Q: The target is a bacterial DUF433 domain-containing protein.

Target sequence: MTEIDWSDCPIVETNPEKMGGVPTLRAWRLSADSIVDNHDYGATAQDIHDWFHVPLADVESLFAYAEAARDWADARSVR

Starting nanobody, numbered sequentially along the chain: QVQLVESGGGLVQAGGSLRLSCAASGLTFSSYIMGWFRQAPGKEREFVAAITIGDITFYADSVKGRFTISRDNSKNTQYLQMNSLKPEDTAVYYCAARRLAPTRLVEYPFYWGQGTQVTVSS

Predicted structure:
Amino acid sequence: MTEIDWSDCPIVETNPEKMGGVPTLRAWRLSADSIVDNHDYGATAQDIHDWFHVPLADVESLFAYAEAARDWADARSVR
Amino acid sequence: QVQLVESGGGLVQAGGSLRLSCAASGLTFSSYIMGWFRQAPGKEREFVAAITIGDITFYADSVKGRFTISRDNSKNTQYLQMNSLKPEDTAVYYCAARRLAPTRLVEYPFYWGQGTQVTVSS
């Protein structure tokens, strides 16, 4: 699984004082990678919204960013 | 029936510019990730640029700063503005689209255009 570069994602920040400096949502104390892992194992955007109270549009934007990073920009992913 | 149709390719001198367009029918771009790939003769198809549902853009390192992807969802059209073209940009450019899946356990297909030739002379 390719590590996602979150630096261009507008709703993700890297703050050394927040969760040890892992990429998190700006408005929430939640790891961006953890949310994507849930999606990888079958969670929908609605599930993440229901579980963590993150606005649905933000979850969908995060999922779309991850798909573009992993399935488009990583040449190994295009078939 | 989903169709993607590229236009705007052609012959241009090095340092020149071209704007590629990709019009869609049978899909609504607002639910799709869209982008461009290219393939030169004898080479593997390679990623060029993508634009997400939230209008976040991705670029291959080789085109960063020279190419700009954009879209107009009201026209179901995406664009690739190519500036400072180099002979190594010569390739067939393919429009691509893929619907965002509800989870990664569902895999939707990539849709591809027919391709448009871009030739950059030195």

A: All structures and binding effects discussed here are computed predictions, not laboratory measurements.

Q: Is the binder variant A97V+A101Q+R104Y expected to keep, gain or lose binding to the target?

A: It is likely to lose a great deal. In the starting design, the binder's R104 in CDR3 forms salt bridges with target D40 and D71, and its backbone hydrogen-bonds to that of target H39. The loop's A97 and A101 only graze the target. The variant cannot be placed reliably. Tyrosine's lack of positive charge is a plausible cause, though the other substitutions may contribute. The starting design remains the baseline.

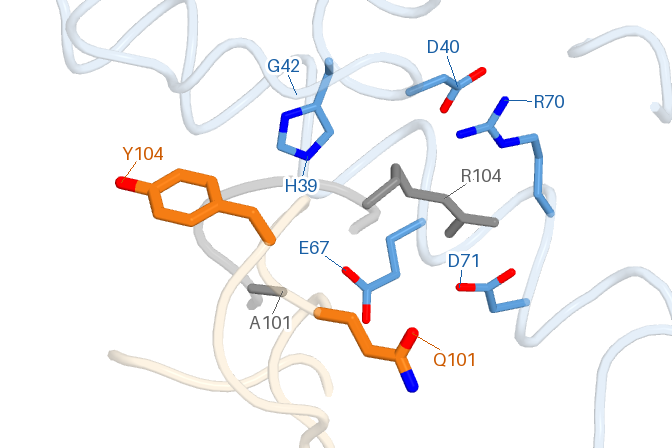
R104Y and A101Q are overlaid on the baseline pose near target H39, D40, E67 and D71, with old side chains gray, new ones orange and target residues blue. Here and below, any dashes link polar atoms that lie close in one sampled model; a bond that most other predictions lack is treated as absent in the text.

Q: Does F58L+L105R render the binder less effective?

A: No, it is predicted to bind more effectively. In CDR2, the smaller L58 rests against target Y65, A68 and A69, just as phenylalanine does. In CDR3, R105 gives up leucine's contact with target G42 and finds no steady partner. Elsewhere, binder K64 gains a salt bridge to target D8, while CDR3 loses its contacts with target F63 and T44 and the backbone bond to H39. Neither substitution can be credited alone, and both enter the baseline.

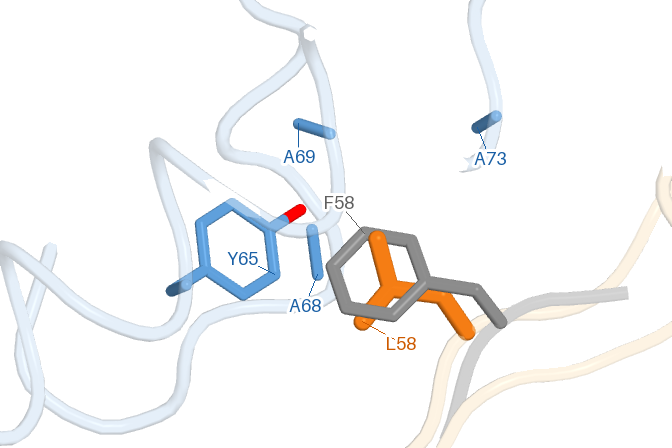
F58L is shown beside target Y65, A68, A69 and A73.

Q: Say what R98S+L100Y does to the interaction with the target.

A: It greatly loosens the modelled interaction. In the baseline's CDR3, R98 pairs with target E67 and D71 and lies against W72, while L100 meets target A64 and E67. No dependable complex emerges for the variant. Serine is short and uncharged, so the loss of those salt bridges is a likely explanation, although this trial cannot separate it from L100Y.

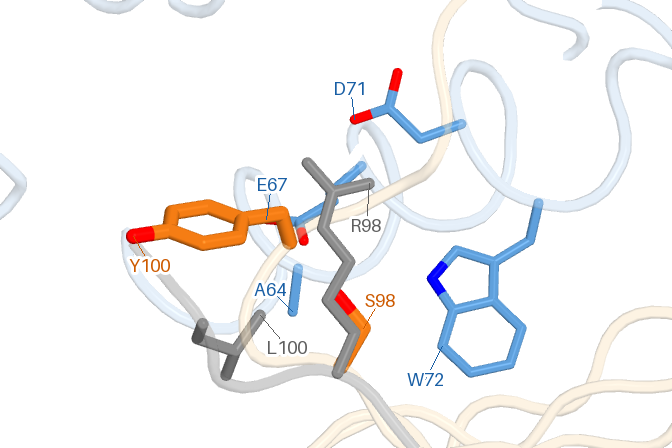
R98S and L100Y are overlaid on the baseline pose near target A64, E67, D71 and W72.

Q: Does G35Q+R104D compromise recognition of the target?

A: Yes, predicted recognition is severely compromised, with no convincing binding mode. Aspartate at binder position 104 would face target D40 and D71, presumably turning attraction into repulsion. Glutamine also adds bulk in CDR1, where G35 just brushes target W72. The baseline stands.

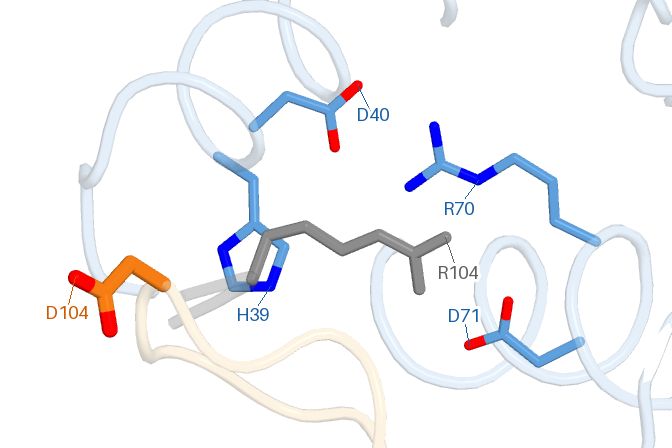
R104D is superimposed on the baseline pose among target H39, D40, R70 and D71.

Q: Gain, loss or no change from F29S+L100Y+Y108K?

A: Essentially no change is predicted. Binder position 29 in CDR1 has no steady contact either way. In CDR3, Y100 keeps target A64 and trades E67 for F63, while K108 forms a salt bridge to target E67 where Y108 has no lasting partner. Binder R104 stops leaning on target H39. The baseline is unchanged, but tyrosine is tolerated at 100 in this company, which points toward R98S in the earlier loss.

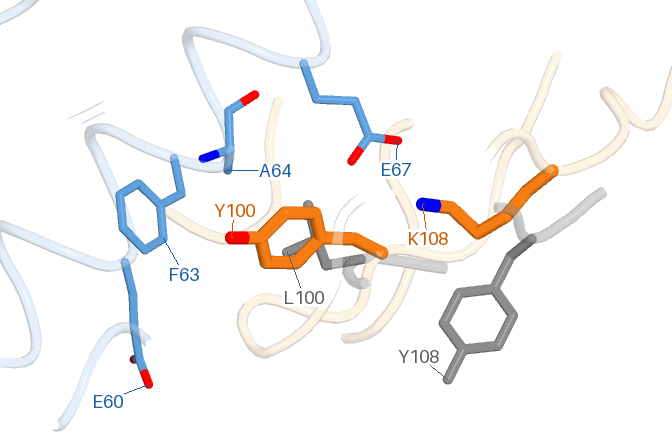
L100Y and Y108K appear with target E60, F63, A64 and E67.

Q: Should Y32N+F110R be expected to keep, gain or lose binding?

A: It is likely to lose binding heavily. The binder's Y32 in CDR1 makes no sustained contact, but F110 in CDR3 sits against target W72 and V78. The variant has no reliable placement. A reasonable inference is that charged arginine suits this hydrophobic patch poorly, though an indirect effect of Y32N is possible. Neither is kept.

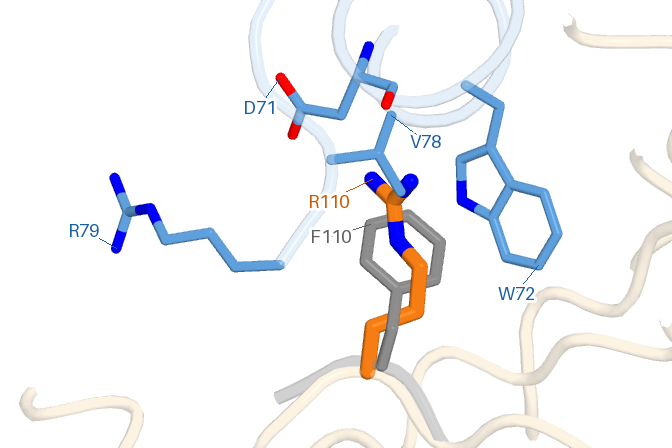
F110R is overlaid on the baseline pose beside target D71, W72, V78 and R79.

Q: Does T52V+L100Y+F110R make the binder less effective?

A: Yes, far less effective in the prediction, which settles on no clear complex. In the baseline, T52 in CDR2 and L100 both touch target A64, and F110 covers target W72 and V78. F110R recurs from the previous trial, whereas L100Y has been tolerated, so suspicion falls mainly on the arginine.

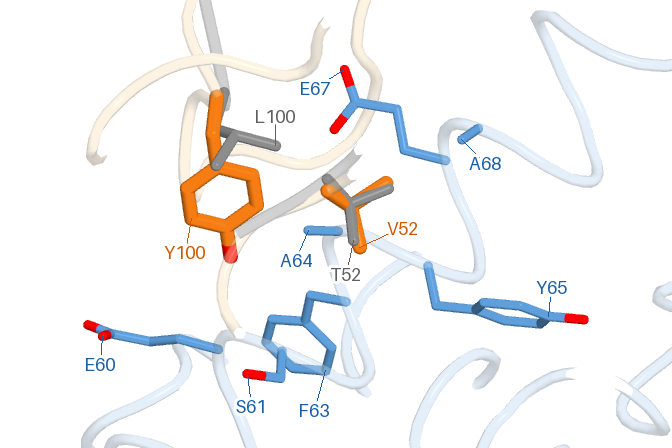
L100Y and T52V are shown near target F63, A64, Y65 and E67.

Q: What does R98L+P102L+R104S do to the interaction?

A: It loosens the predicted interaction drastically. The CDR3 arginines R98 and R104 together engage target D40, E67 and D71, while the loop's P102 only skims target H39, A43 and T44. No trustworthy pose remains, probably because neither leucine nor serine can complement that acidic surface. Replacing proline could also reshape the loop. The baseline stays.

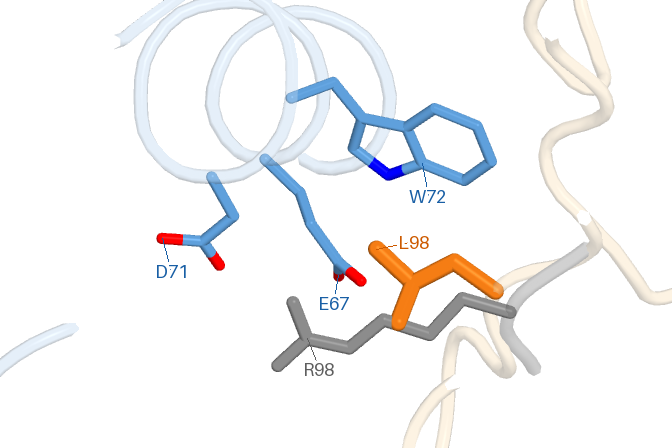
R98L is laid over the baseline pose next to target E67, D71 and W72.

Q: Is recognition compromised by Y32N+T52V+Y108K?

A: No, predicted recognition improves. Binder position 32 still has no steady partner, V52 keeps threonine's contact with target A64 using a wholly nonpolar side chain, and K108 again gains a salt bridge to target E67. Binder I53 exchanges its contact with target A64 for a backbone hydrogen bond to S61. Binder R104 shifts from target H39 to R70, and binder A50 loses target W72.

The same K108 bridge appears in an earlier neutral trial, so it may not explain the gain by itself. All three substitutions join the baseline.

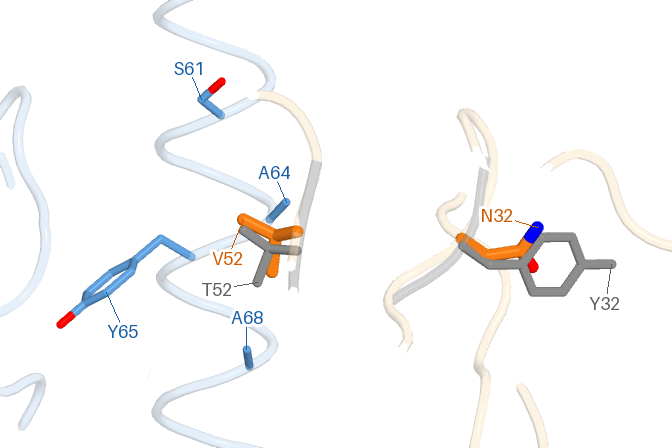
T52V and Y32N are shown with target S61, A64, Y65 and A68.

Q: Gain, loss or no change from V52T+I53W+R105L?

A: A predicted loss. In CDR2, the restored T52 still meets target A64, while W53 lies against target E60 and lacks the backbone bond to S61. The restored L105 trades a faint contact with target D40 for one with G42. Binder I33, A50 and R104 regain contacts too, so touching more of the target is not enough. The missing hydrogen bond or the more polar residue at 52 may be responsible. The baseline holds.

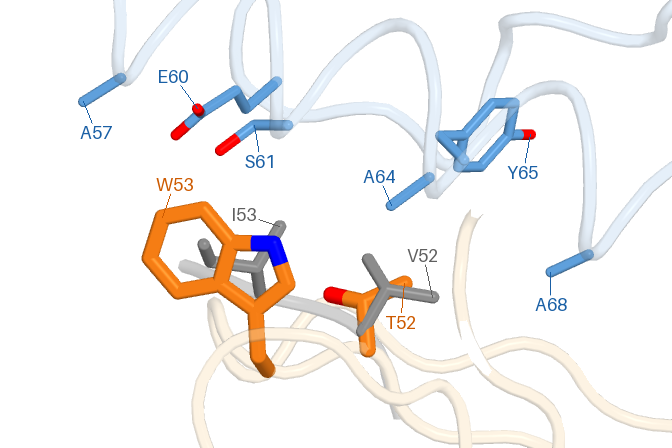
I53W and V52T appear beside target E60, S61, A64 and Y65.

Q: Is M34L+P102V+R105Y expected to keep, gain or lose binding?

A: It is likely to lose binding. Binder position 34 in CDR1 stays marginal to target W72, and position 102 to target H39 and A43. Y105 settles against target D40, which arginine only grazes, and binder V52 gains target Y65. These contacts do not explain the loss, and the substitutions are dropped.

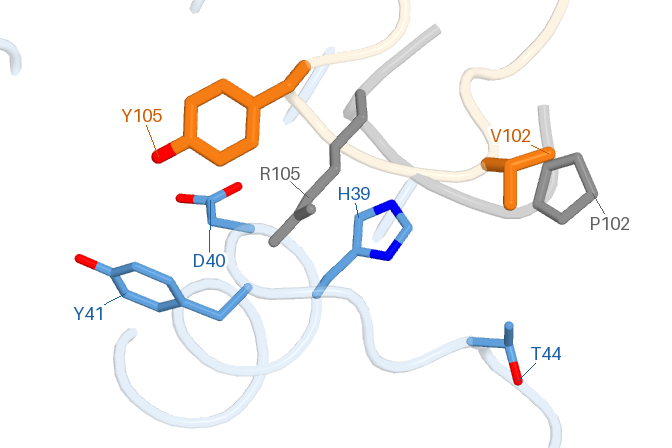
P102V and R105Y are shown near target H39, D40, Y41 and T44.

Q: Does L100Y+F110R render the binder less effective?

A: Yes, it is computed to be much less effective, with no credible pose. The baseline's L100 touches target A64, and its F110 touches target W72 and V78. Since Y100 is tolerated alongside K108 in an earlier trial, losing the aromatic ring at 110 is again the likelier cause.

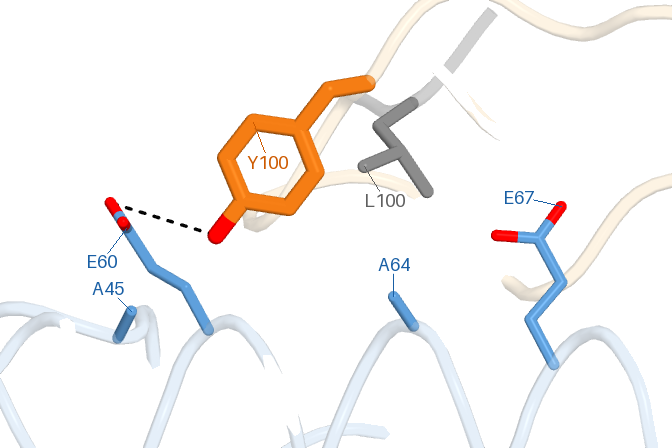
L100Y is shown with target A45, E60, A64 and E67.

Q: Say what I56V+A97P+R105M does to the interaction.

A: It sharply loosens the modelled interaction, leaving the binder without a clear placement. The baseline's I56 in CDR2 nestles against target P10 and Y65, and valine would shorten its reach. Binder A97 and R105 have only glancing contacts, with target W72 and D40 respectively. Proline could distort the backbone just before binder R98, but the trial does not isolate that effect. Nothing carries forward.

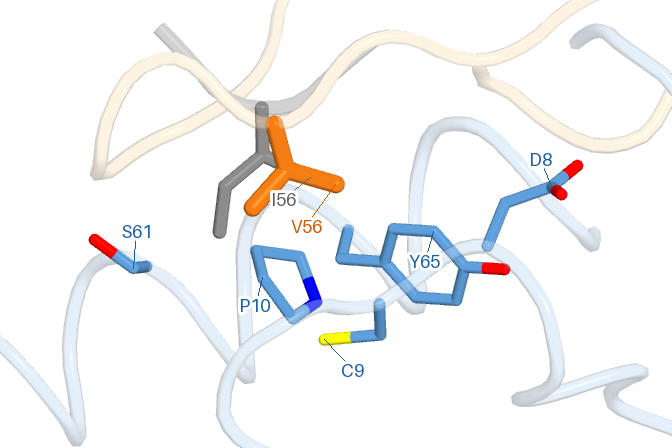
I56V is overlaid on the baseline pose near target D8, P10 and Y65.

Q: Does I33W+A96W+R98V compromise recognition?

A: Yes, predicted recognition suffers badly. The baseline's I33 in CDR1, and A96 and R98 in CDR3, all lie against target W72. The variant yields no dependable complex. The new tryptophans may overcrowd that space, while valine cannot reproduce arginine's salt bridges to target E67 and D71.

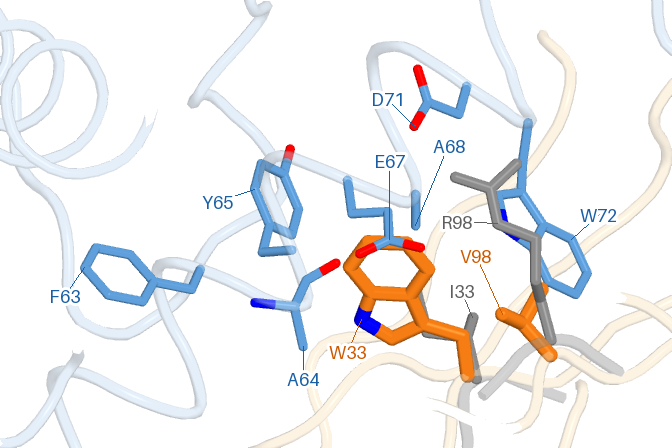
I33W and R98V are superimposed on the baseline pose around target A64, E67, D71 and W72.

Q: Gain, loss or no change from I33T+I53V+L100I?

A: A predicted gain. The binder's smaller T33 keeps target W72 but lets go of E67. V53 retains the backbone bond to target S61 and adds contact with E60. I100 only skims target A64 and E67, whereas leucine rests on A64. Less hydrophobic bulk beside the acidic E67, or a better fit at 53, might help, but their shares are unknown. This becomes the baseline.

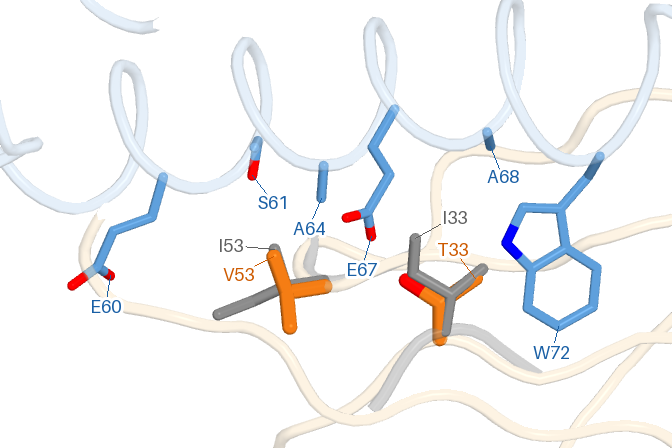
I33T and I53V appear with target E60, S61, E67 and W72.

Q: Would V53Q+R104N be expected to keep, gain or lose binding?

A: It is likely to lose binding. Binder Q53 keeps the backbone bond to target S61 and now hydrogen-bonds to E60. Binder N104 still touches target H39 and hydrogen-bonds to D40, but the salt bridges to D40 and D71 are gone. Neutral hydrogen bonds appear to be an incomplete replacement for charge pairing here. The baseline remains.

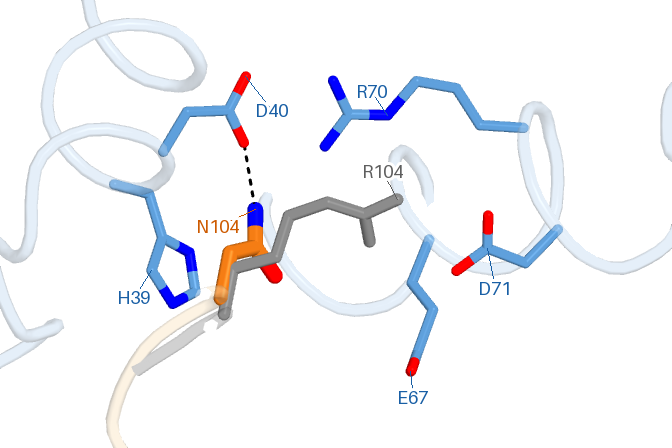
R104N is shown among target H39, D40, R70 and D71.

Q: Does V53E+A97P+R98H leave the binder less effective?

A: Yes, far less effective by prediction, with no reliable binding mode. Glutamate at binder position 53 would put negative charge where valine meets target E60. Proline may strain the base of CDR3. Histidine, shorter than arginine and mostly neutral, is unlikely to preserve the bridges to target E67 and D71. Any of these could contribute, and none is kept.

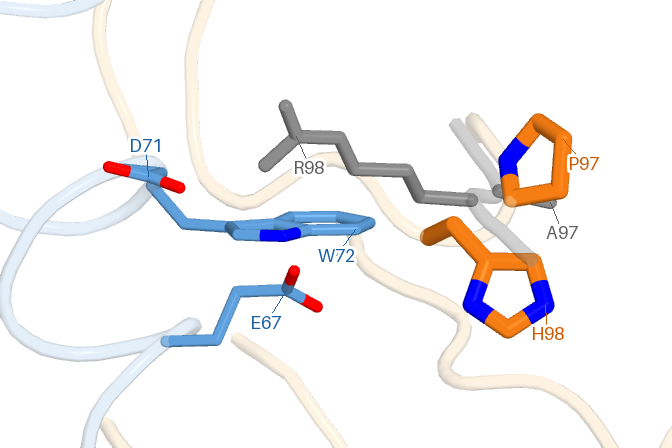
R98H and A97P are overlaid on the baseline pose beside target E67, D71 and W72.

Q: What does T33S+T57R+F110N do to the interaction?

A: It greatly loosens the predicted interaction, and no convincing complex forms. The baseline's T33 and F110 both contact target W72, with F110 also reaching V78, while T57 in CDR2 merely brushes target D8. Serine and asparagine would remove nonpolar surface around the tryptophan, which fits the other losses involving position 110. The baseline is retained.

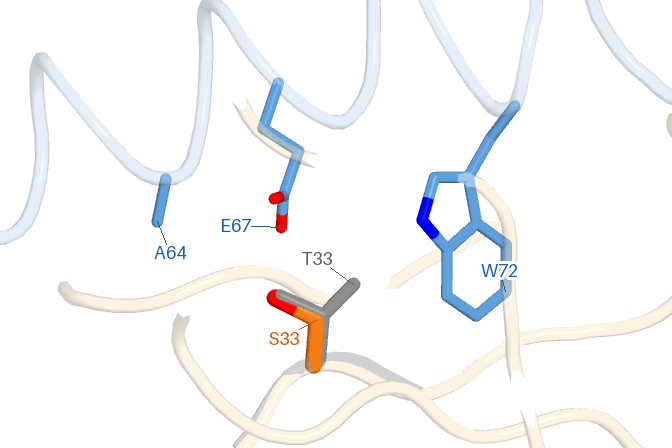
T33S is laid over the baseline pose near target A64, E67 and W72.

Q: Which design is best overall?

A: It is the baseline carrying Y32N+I33T+T52V+I53V+F58L+L100I+L105R+Y108K. It is predicted to be far better than the start, with moderate confidence in its interface.

Final sequence: QVQLVESGGGLVQAGGSLRLSCAASGLTFSSNTMGWFRQAPGKEREFVAAIVVGDITLYADSVKGRFTISRDNSKNTQYLQMNSLKPEDTAVYYCAARRIAPTRRVEKPFYWGQGTQVTVSS

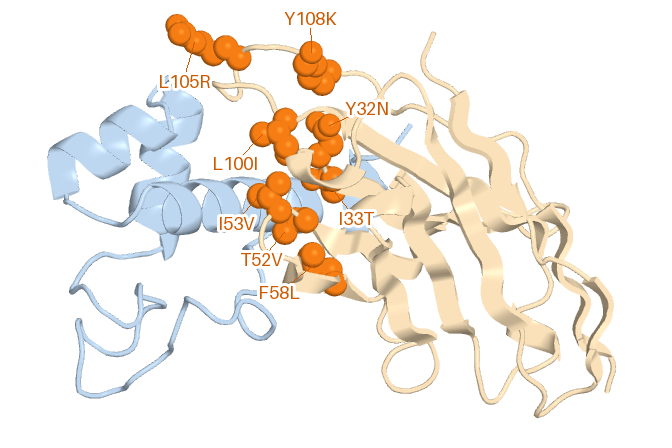
The final complex shows the target in pale blue and the binder in pale orange, with side chains that differ from the start as orange spheres.

Q: What does this target want from a binder?

A: The predictions favor long, positive side chains at binder positions 98 and 104, where arginines pair with target D40, E67 and D71. They also favor a largely hydrophobic cradle for target W72, built from binder T33, F37, F47, A50, A96, R98 and F110. Every variant replacing R98, R104 or F110 fares worse, although each carries other substitutions too.

In CDR2, they favor modest aliphatic residues: V52, I56 and L58 around target Y65, and V53 beside target E60 with its backbone bond to S61. The framework's K64 adds a salt bridge to target D8. Binder K108 is retained, but its bridge to target E67 is not among the final design's steady contacts.

The changes to avoid, by these predictions, are neutralizing or reversing the charge at 98 or 104 and putting a polar or charged residue at 110. More tentatively, they also disfavor proline at 97 and extra bulk around the target's W72.